The target is a plasmid stabilization protein from Niveispirillum, or possibly one domain of it.

Target sequence: MPIAMKVVWRPAALADLSRLISHIAMDNPSAAARLSRRLRQAAENLPIFPYKGRVGAIPDTRELVTVQPYIIVYKVVPDENSLDVLRVWHAAQSRQEVD

Starting antibody Fv, numbered sequentially along each chain: VH: EVQLLESGGGLVQPGGSLRLSCAASGFTFSSRAMNWVRQAPGKGLEWVSSISSDGGTTYYADSLKGRFTISRDNSKNTLYLQMNSLRAEDTAVYYCARDRKIDFDIWGQGTLVTVSS VL: QSVLTQPPSASGTPGQRVTISCTGTSSDIGGLGDVSWYQQLPGTAPKLLIYGNSERASGVPNRFSGSKSGTSASLAISGLRSEDFADYYCGTLLFDTRRRVFGGGTRLEIK

Predicted structure:
């Protein structure tokens, strides 16, 4: 069997996830934990079909939208057999509005 | 060894056109997104344009959109920049650069474009 | 003007430690995205020094280090040598504007 791609979370993506989860946990810690698990699992499953996300706005990136309303931005790096998670954000927010 | 070599720079009058080339070697060119970055004399680095590894998606700095066209020929391991309607402020050294992932790990030596009457 | 602010110059003497800052005006989730640092020796092309905020590129001595806190990143150079005379640029990828941006550059002088 071919070796599955390694899923690598970049520091910015980990920071995004932490910010999103902390925001929810203020009111609902169980929902925050469930969301964290869903987002992590969705990213870890990407090597099964690495290109299933839609084409991203950054060169050679894709956007996974299956855990609505959240978007996982990732890049497939075939010559390193890796898949890098670059950012995670809420689809309803302008990226400019997250400060 | 990984190398990028730009060519096609030179002196051109305002309103003119120029096509830059960047020859790549030592890596699988078709697996990497590629970029143009320029540097005006005495100034800092400015991103110009990017192209996806398969050539299907292109990206441009807002100030340059419509005048410049990035392209690539993966069978020739070559990146291109077609520059039209050149202005004095386009005078710069133009570098091609390879994506590592979201940063630029290999740079060419650059080619000088001078736009002057 | 640059979205990323760097001091225009810095200086030190051989053997000293110097830091170069890179401050964003914030335009992405969680402040600055992943920060890279580039060295440009006089008359040469830029060279990647640091990626992912703190990871050294291949062949870069460990006297070069990077860090990030909030909307600010730093490049530290310890054990300064005369060959460290160069311009240093920070860079990042802004997801909100979908553009690669560089700081204005810092000229490091070794006295």
């Amino acid at each position: 069997m071919p070796i599955a791609m390694k899923v690598v979370w970049r520091p910015a993506a980990l920071a995004d996830l932490s910010r999103l989860i902390s925001h929810i946990a203020m009111d609902n810690p169980s929902a925050a934990a469930r969301l964290s698990r869903r987002l992590r699992q969705a990213a870890e499953n990407l090597p099964i079909f690495p290109y299933k996300g839609r084409v991203g706005a950054i060169p050679d990136t894709r956007e996974l939208v299956t855990v609505q309303p959240y978007i996982i931005v990732y890049k497939v790096v075939p010559d390193e057999n890796s898949l890098d998670v670059l950012r995670v954000w809420h689809a309803a927010q302008s990226r400019q509005e997250v400060d | 060894e990984v190398q990028l070599l730009e060519s096609g720079g030179g002196l051109v009058q305002p309103g003119g056109s120029l096509r830059l080339s960047c020859a790549a070697s030592g890596f699988t060119f078709s697996s990497r997104a590629m970029n143009w970055v320029r540097q005006a004399p005495g100034k800092g680095l400015e991103w110009v344009s990017s192209i996806s590894s398969d050539g299907g998606t292109t990206y441009y700095a807002d100030s340059l959109k419509g005048r410049f066209t990035i392209s690539r020929d993966n069978s020739k391991n070559t990146l291109y920049l077609q520059m039209n309607s050149l202005r004095a402020e386009d005078t710069a050294v133009y570098y091609c650069a390879r994506d590592r992932k979201i940063d630029f790990d290999i740079w060419g030596q650059g080619t000088l474009v001078t736009v002057s009457s | 003007q640059s979205v990323l602010t760097q001091p225009p110059s810095a200086s030190g003497t051989p053997g000293q430690r110097v830091t170069i800052s890179c401050t964003g005006t914030s335009s992405d989730i969680g402040g600055l995205g992943d920060v890279s640092w580039y060295q440009q020796l006089p008359g040469t092309a830029p060279k990647l020094l640091i990626y992912g905020n703190s990871e050294r590129a291949s062949g870069v001595p460990n006297r070069f280090s990077g860090s990030k806190s909030g909307t600010s990143a730093s490049l530290a150079i310890s054990g300064l040598r005369s060959e460290d005379f160069a311009d240093y640029y920070c860079g990042t990828l802004l997801f909100d504007t979908r553009r690669r941006v560089f700081g204005g550059g810092t000229r490091l002088e070794i006295k």

All structures and outcomes here are computed predictions, and none has been checked by experiment.

What does light-chain Ile29Leu, in CDR-L1, do?

Result: The candidate ranks better, and Leu29 is carried forward. Isoleucine only grazes target Arg19, while leucine also brushes target Asp16 and Arg87. Moving the side chain's branch point away from the backbone may help the loop settle, but such light contacts do not clearly explain the gain.

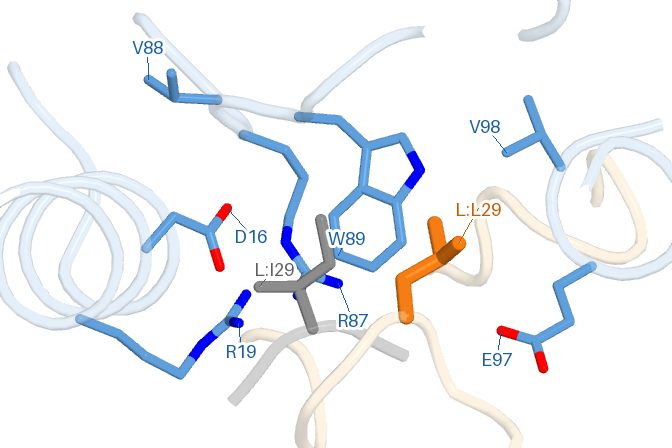
Light-chain Ile29Leu, with the old side chain in gray, the new one in orange and target residues, including Asp16, Arg19 and Arg87, in blue. Each close-up shows one of several predicted models, with close polar atoms joined by dashes; the text goes by what most predictions agree on, which may be fewer bonds.

How does heavy-chain Ser53Leu, in CDR-H2, fare?

Result: Predicted binding is reduced. Serine hydrogen-bonds to target Asp60 through both its backbone and its hydroxyl. Leucine keeps the backbone bond and rests against target Asp60 and Pro78, but this packing probably cannot replace a hydrogen bond to a charged group. Heavy-chain Lys101 also ends up near the similarly charged target Arg10.

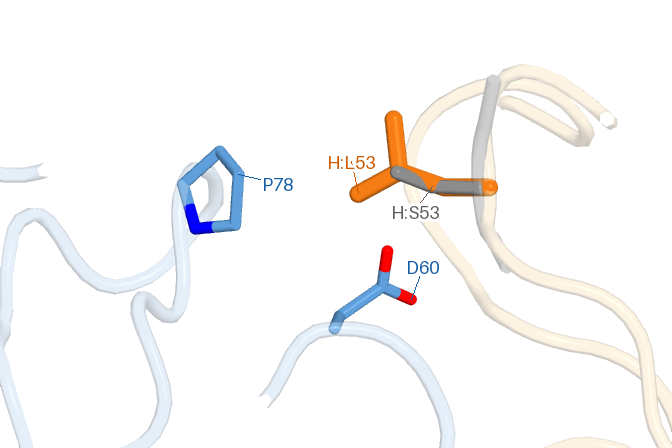
Heavy-chain Ser53Leu beside target Asp60 and Pro78.

What about the neighboring position, with heavy-chain Ser52Lys?

Result: This candidate ranks far worse. Serine sits in light contact with target Pro59 and Asp60. Lysine might seem a natural partner for that aspartate, yet the prediction yields no reliable binding arrangement. The long side chain may not fit, although there are no dependable new contacts to confirm that.

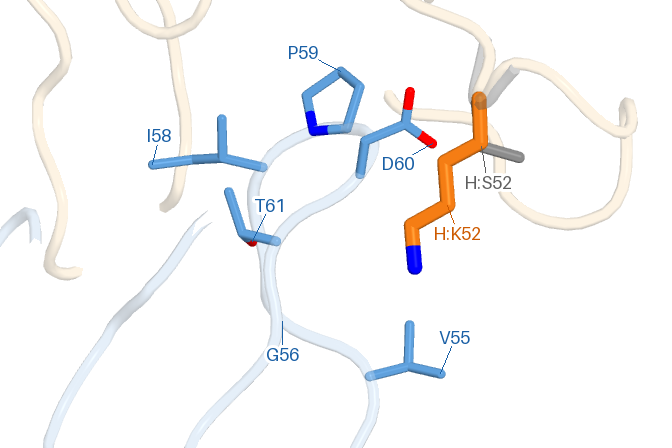
Heavy-chain Ser52Lys laid onto the earlier design's pose, near target Ile58, Pro59 and Asp60.

What happens with light-chain Gly30Leu, in CDR-L1?

Result: The substitution is expected to hurt. Glycine just reaches target Arg19, whereas leucine lies against target Trp89 and makes a backbone hydrogen bond to target Arg87. Elsewhere, heavy-chain Ser50 loses contact with target Pro59. The local contacts look favorable and do not explain the drop; perhaps the loop needs glycine's backbone freedom.

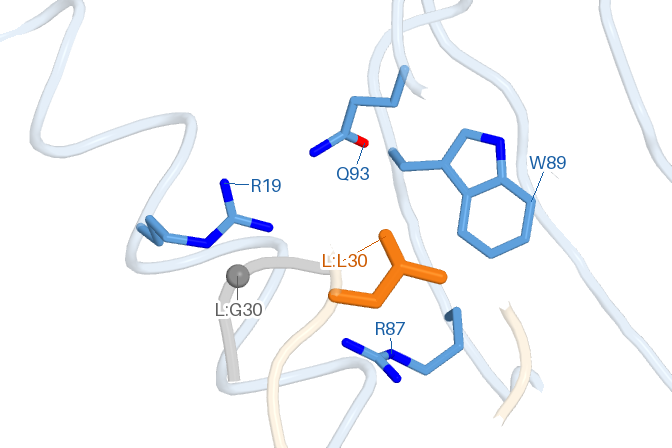
Light-chain Gly30Leu with target Arg19, Arg87, Trp89 and Gln93.

Further along that loop, what does light-chain Gly33Arg do?

Result: It is predicted to be strongly deleterious. Glycine lightly touches target Ala12 and Arg87. Arginine forms a salt bridge with target Asp16 but also brings its positive charge close to target Arg19 and Arg87. The antibody shifts, and light-chain Asp34 loses both its salt bridge to target Arg10 and its hydrogen bond to the backbone of target Ala12. Repulsion and added bulk likely outweigh the new pairing.

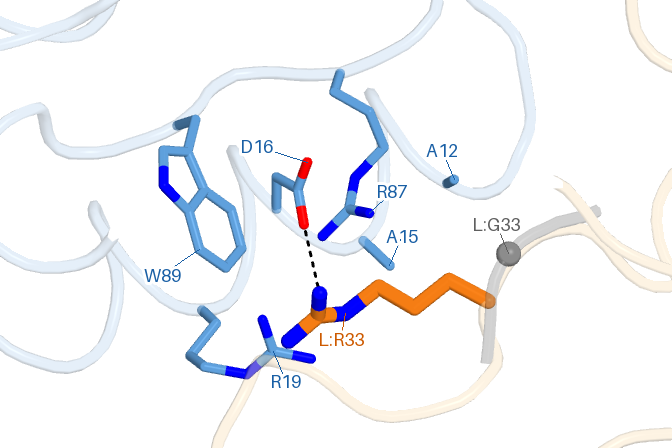
Light-chain Gly33Arg among target Ala12, Asp16, Arg19 and Arg87.

How does the design respond to heavy-chain Arg32Ser, in CDR-H1?

Result: Predicted binding is greatly reduced. Arginine forms salt bridges with target Asp79 and Glu80, while the short, neutral serine merely grazes target Asp60. The pose moves, and heavy-chain Ser50, Lys101 and Ile102 lose contacts with target Pro59, Lys75 and Leu86, respectively. This suggests that Arg32 helps hold the whole heavy chain in place.

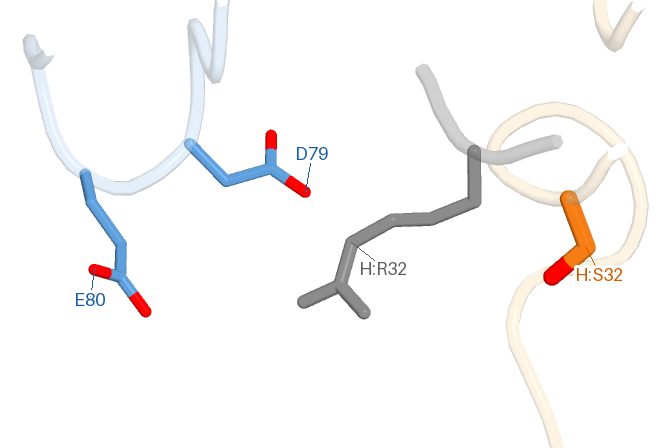
Heavy-chain Arg32Ser with target Asp79 and Glu80.

What is the effect of heavy-chain Ser53Asp?

Result: The candidate ranks lower than the best design so far. Aspartate retains the backbone hydrogen bond to target Asp60 and presses against that residue, but replaces serine's hydrogen-bonding hydroxyl with a like charge. As with leucine, the missing hydroxyl is a likely cause, here probably compounded by repulsion.

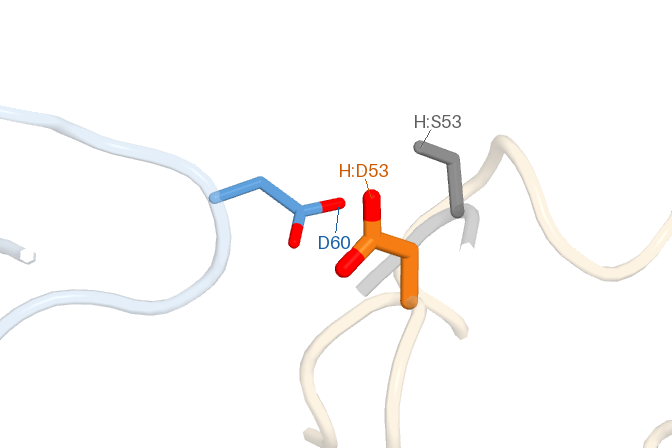
Heavy-chain Ser53Asp next to target Asp60.

What does heavy-chain Lys101Arg change in CDR-H3?

Result: Predicted binding is improved, and Arg101 joins light-chain Leu29 in the best design so far. Both lysine and arginine form salt bridges with target Glu80 and Asp84, lie against target Val77 and Asp84, and make a backbone hydrogen bond to target Lys75. Since the partners stay the same, the reason is uncertain, though arginine's broad guanidinium group may engage the acids better. Elsewhere, light-chain Asp34 gains packing against target Ala12, while heavy-chain Ser50 loses it against target Pro59.

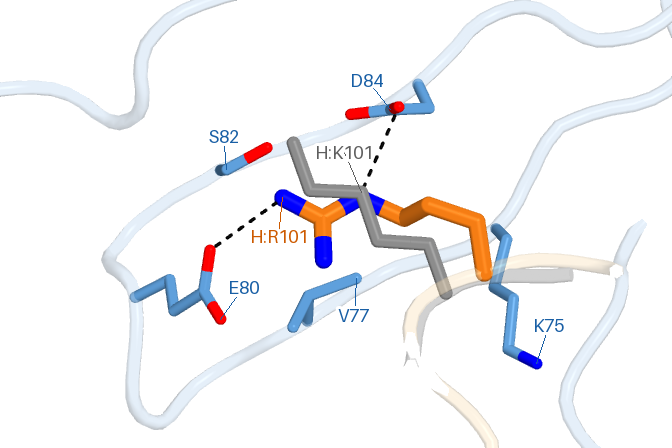
Heavy-chain Lys101Arg with target Lys75, Val77, Glu80 and Asp84.

At the same position, how does heavy-chain Arg101Ala fare?

Result: It ranks worse, so arginine stays. Alanine preserves the backbone bond to target Lys75 and still touches target Asp84, but gives up the salt bridges and the contact with target Val77. Light-chain Glu55 also loses a salt bridge to target Arg10. A long, positive side chain appears to suit this acidic patch.

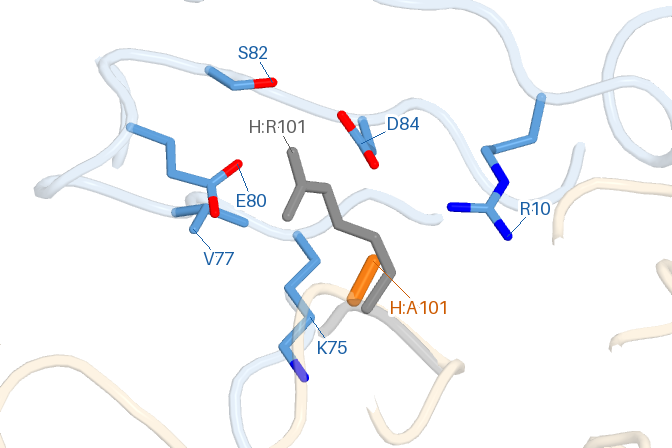
Heavy-chain Arg101Ala near target Lys75, Val77, Glu80 and Asp84.

What follows from light-chain Leu94Ile, in CDR-L3?

Result: The substitution is predicted to be neutral and is not kept. Neither side chain makes lasting contact with the target, so exchanging these similar hydrophobic residues plausibly leaves the interface undisturbed.

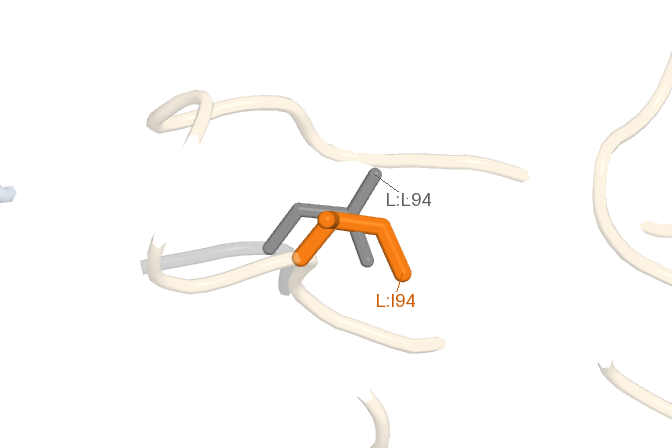
Light-chain Leu94Ile, with no target residue close enough to be drawn.

Back in CDR-H1, what does heavy-chain Arg32Asp do?

Result: This candidate ranks far lower. The salt bridges to target Asp79 and Glu80 vanish, and a negative charge now faces Asp79. The antibody shifts, with heavy-chain Thr28 taking over from heavy-chain Ser31 in hydrogen-bonding to that aspartate. Because neutral serine also fares badly here, losing arginine probably matters in its own right, beyond any repulsion.

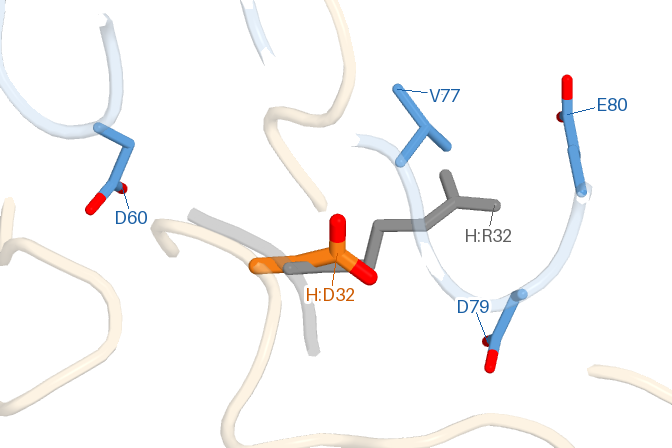
Heavy-chain Arg32Asp with target Asp60, Val77, Asp79 and Glu80.

How does heavy-chain Tyr59Phe, in CDR-H2, compare?

Result: Predicted binding is essentially unchanged, and tyrosine stays. Tyrosine hydrogen-bonds to the backbone of target Ala57 and lies across target Ala57, Ile58 and Pro59. Phenylalanine, lacking the hydroxyl, only skims Ala57 and Pro59. The lost contacts seem to contribute less than the structure would suggest.

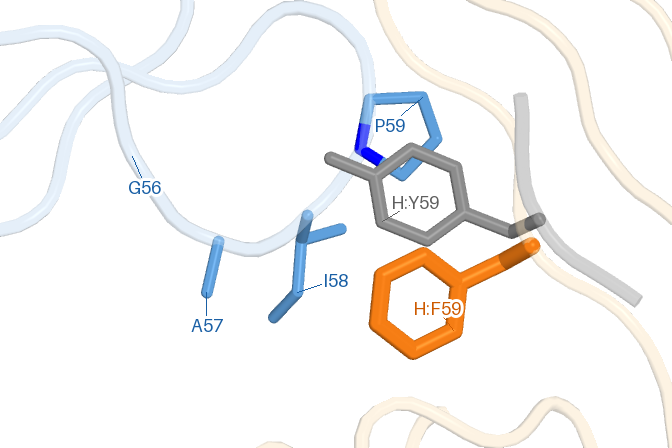
Heavy-chain Tyr59Phe alongside target Gly56, Ala57, Ile58 and Pro59.

What happens with heavy-chain Ser52Glu?

Result: The substitution is predicted to be deleterious. Where serine makes only glancing contact, glutamate packs against target Pro59 and Asp60 and hydrogen-bonds to the Asp60 backbone. It also places its negative charge near that aspartate, which may offset the gains. With lysine and glutamate both ranking below serine, this position seems to prefer a small, uncharged residue.

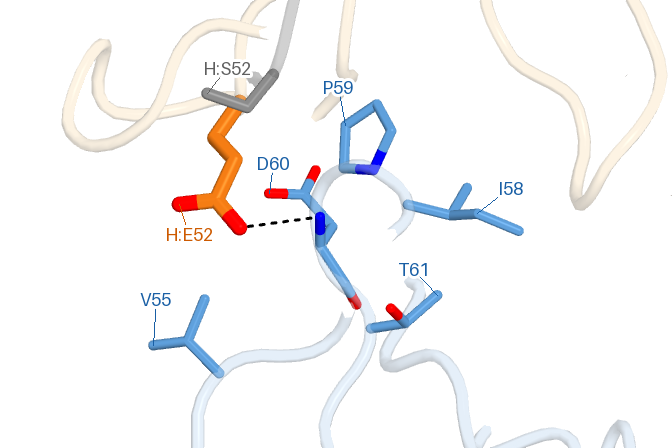
Heavy-chain Ser52Glu near target Ile58, Pro59, Asp60 and Thr61.

What is the effect of light-chain Arg100Phe, in CDR-L3?

Result: The candidate ranks about the same and is not carried forward. Arginine sits near the positive charge of target Lys75. Phenylalanine removes that pairing but finds no stable target contact of its own, while heavy-chain Ser52 and Thr57 gain contact with target Pro59. The apparent repulsion may have cost little to begin with.

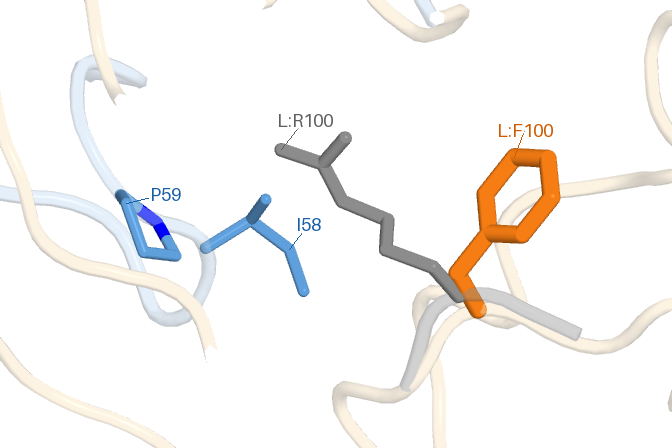
Light-chain Arg100Phe with target Ile58 and Pro59.

How does heavy-chain Ser53Asp fare now that heavy-chain Arg101 is in place?

Result: It is again expected to hurt. The backbone bond to target Asp60 survives, but serine's side-chain hydrogen bond once more gives way to two neighboring negative charges. The preference for serine holds with either lysine or arginine at heavy-chain position 101.

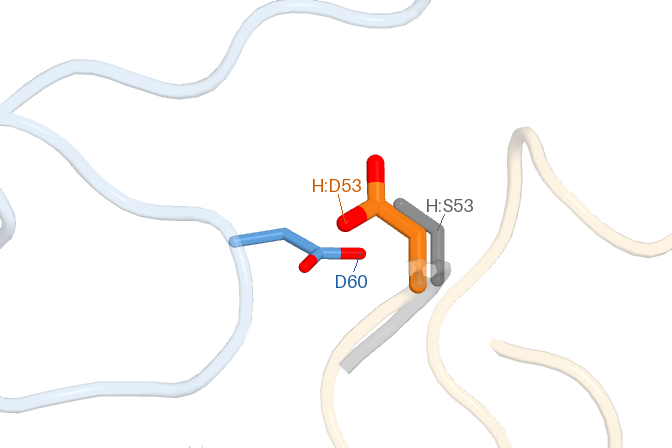
Heavy-chain Ser53Asp beside target Asp60.

What does light-chain Leu29Pro do in CDR-L1?

Result: The candidate ranks higher, and Pro29 is kept. In the design it is compared with, Leu29 now makes a backbone hydrogen bond to target Arg87 and rests against target Trp89 and Gln93. Proline retains these contacts, adds a backbone bond to Trp89 and reaches target Ser94. Light-chain Gly31 also gains a backbone bond to target Arg87. Proline's ring restricts the backbone and may hold the loop in a shape that matches this surface.

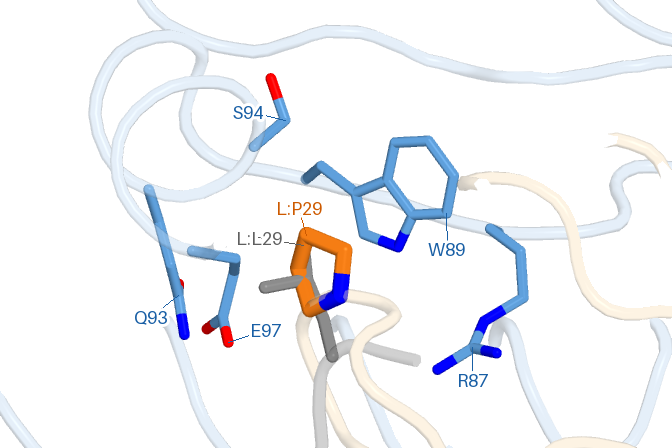
Light-chain Leu29Pro with target Arg87, Trp89, Gln93 and Ser94.

The best design overall is heavy-chain Lys101Arg + light-chain Ile29Pro. It ranks far better than the starting antibody, and its interface is predicted with confidence.

Final sequence: VH: EVQLLESGGGLVQPGGSLRLSCAASGFTFSSRAMNWVRQAPGKGLEWVSSISSDGGTTYYADSLKGRFTISRDNSKNTLYLQMNSLRAEDTAVYYCARDRRIDFDIWGQGTLVTVSS VL: QSVLTQPPSASGTPGQRVTISCTGTSSDPGGLGDVSWYQQLPGTAPKLLIYGNSERASGVPNRFSGSKSGTSASLAISGLRSEDFADYYCGTLLFDTRRRVFGGGTRLEIK

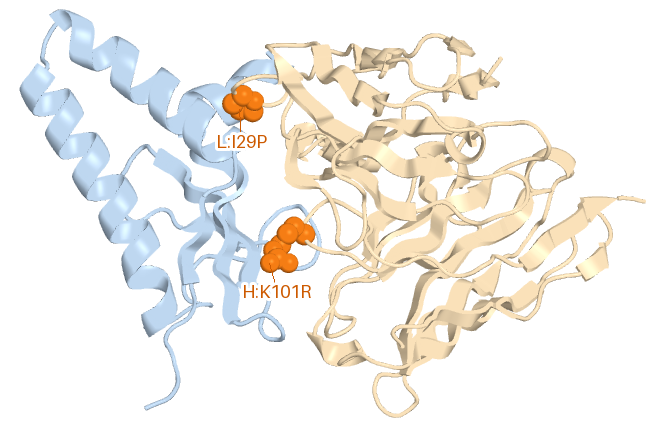
The final complex, with the target in pale blue, the antibody in pale orange and the side chains changed by heavy-chain Lys101Arg + light-chain Ile29Pro as orange spheres.

Against this target, the predictions favor long, positive side chains facing the acidic patch of Asp79, Glu80 and Asp84. Heavy-chain Arg32 appears to be an anchor, and at heavy-chain position 101 arginine ranks above both lysine and alanine. Around target Asp60, they favor small, neutral, polar residues: heavy-chain Ser52, and heavy-chain Ser53 with its hydrogen-bonding hydroxyl.

In CDR-L1, they favor proline at light-chain position 29, where the backbone bonds to target Arg87 and Trp89, with glycine retained at positions 30 and 33. Light-chain Phe95 and Leu93 and heavy-chain Ile102 supply hydrophobic contact around target Ile58 and Leu86, though no candidate tests them. Heavy-chain position 59 and light-chain positions 94 and 100 tolerate the substitutions tried, without benefit.

The predictions argue against removing either of those heavy-chain arginines, putting bulk or charge beside target Asp60, placing large side chains at light-chain positions 30 and 33, or reaching for target Asp16 with a positive charge that also meets target Arg19 and Arg87.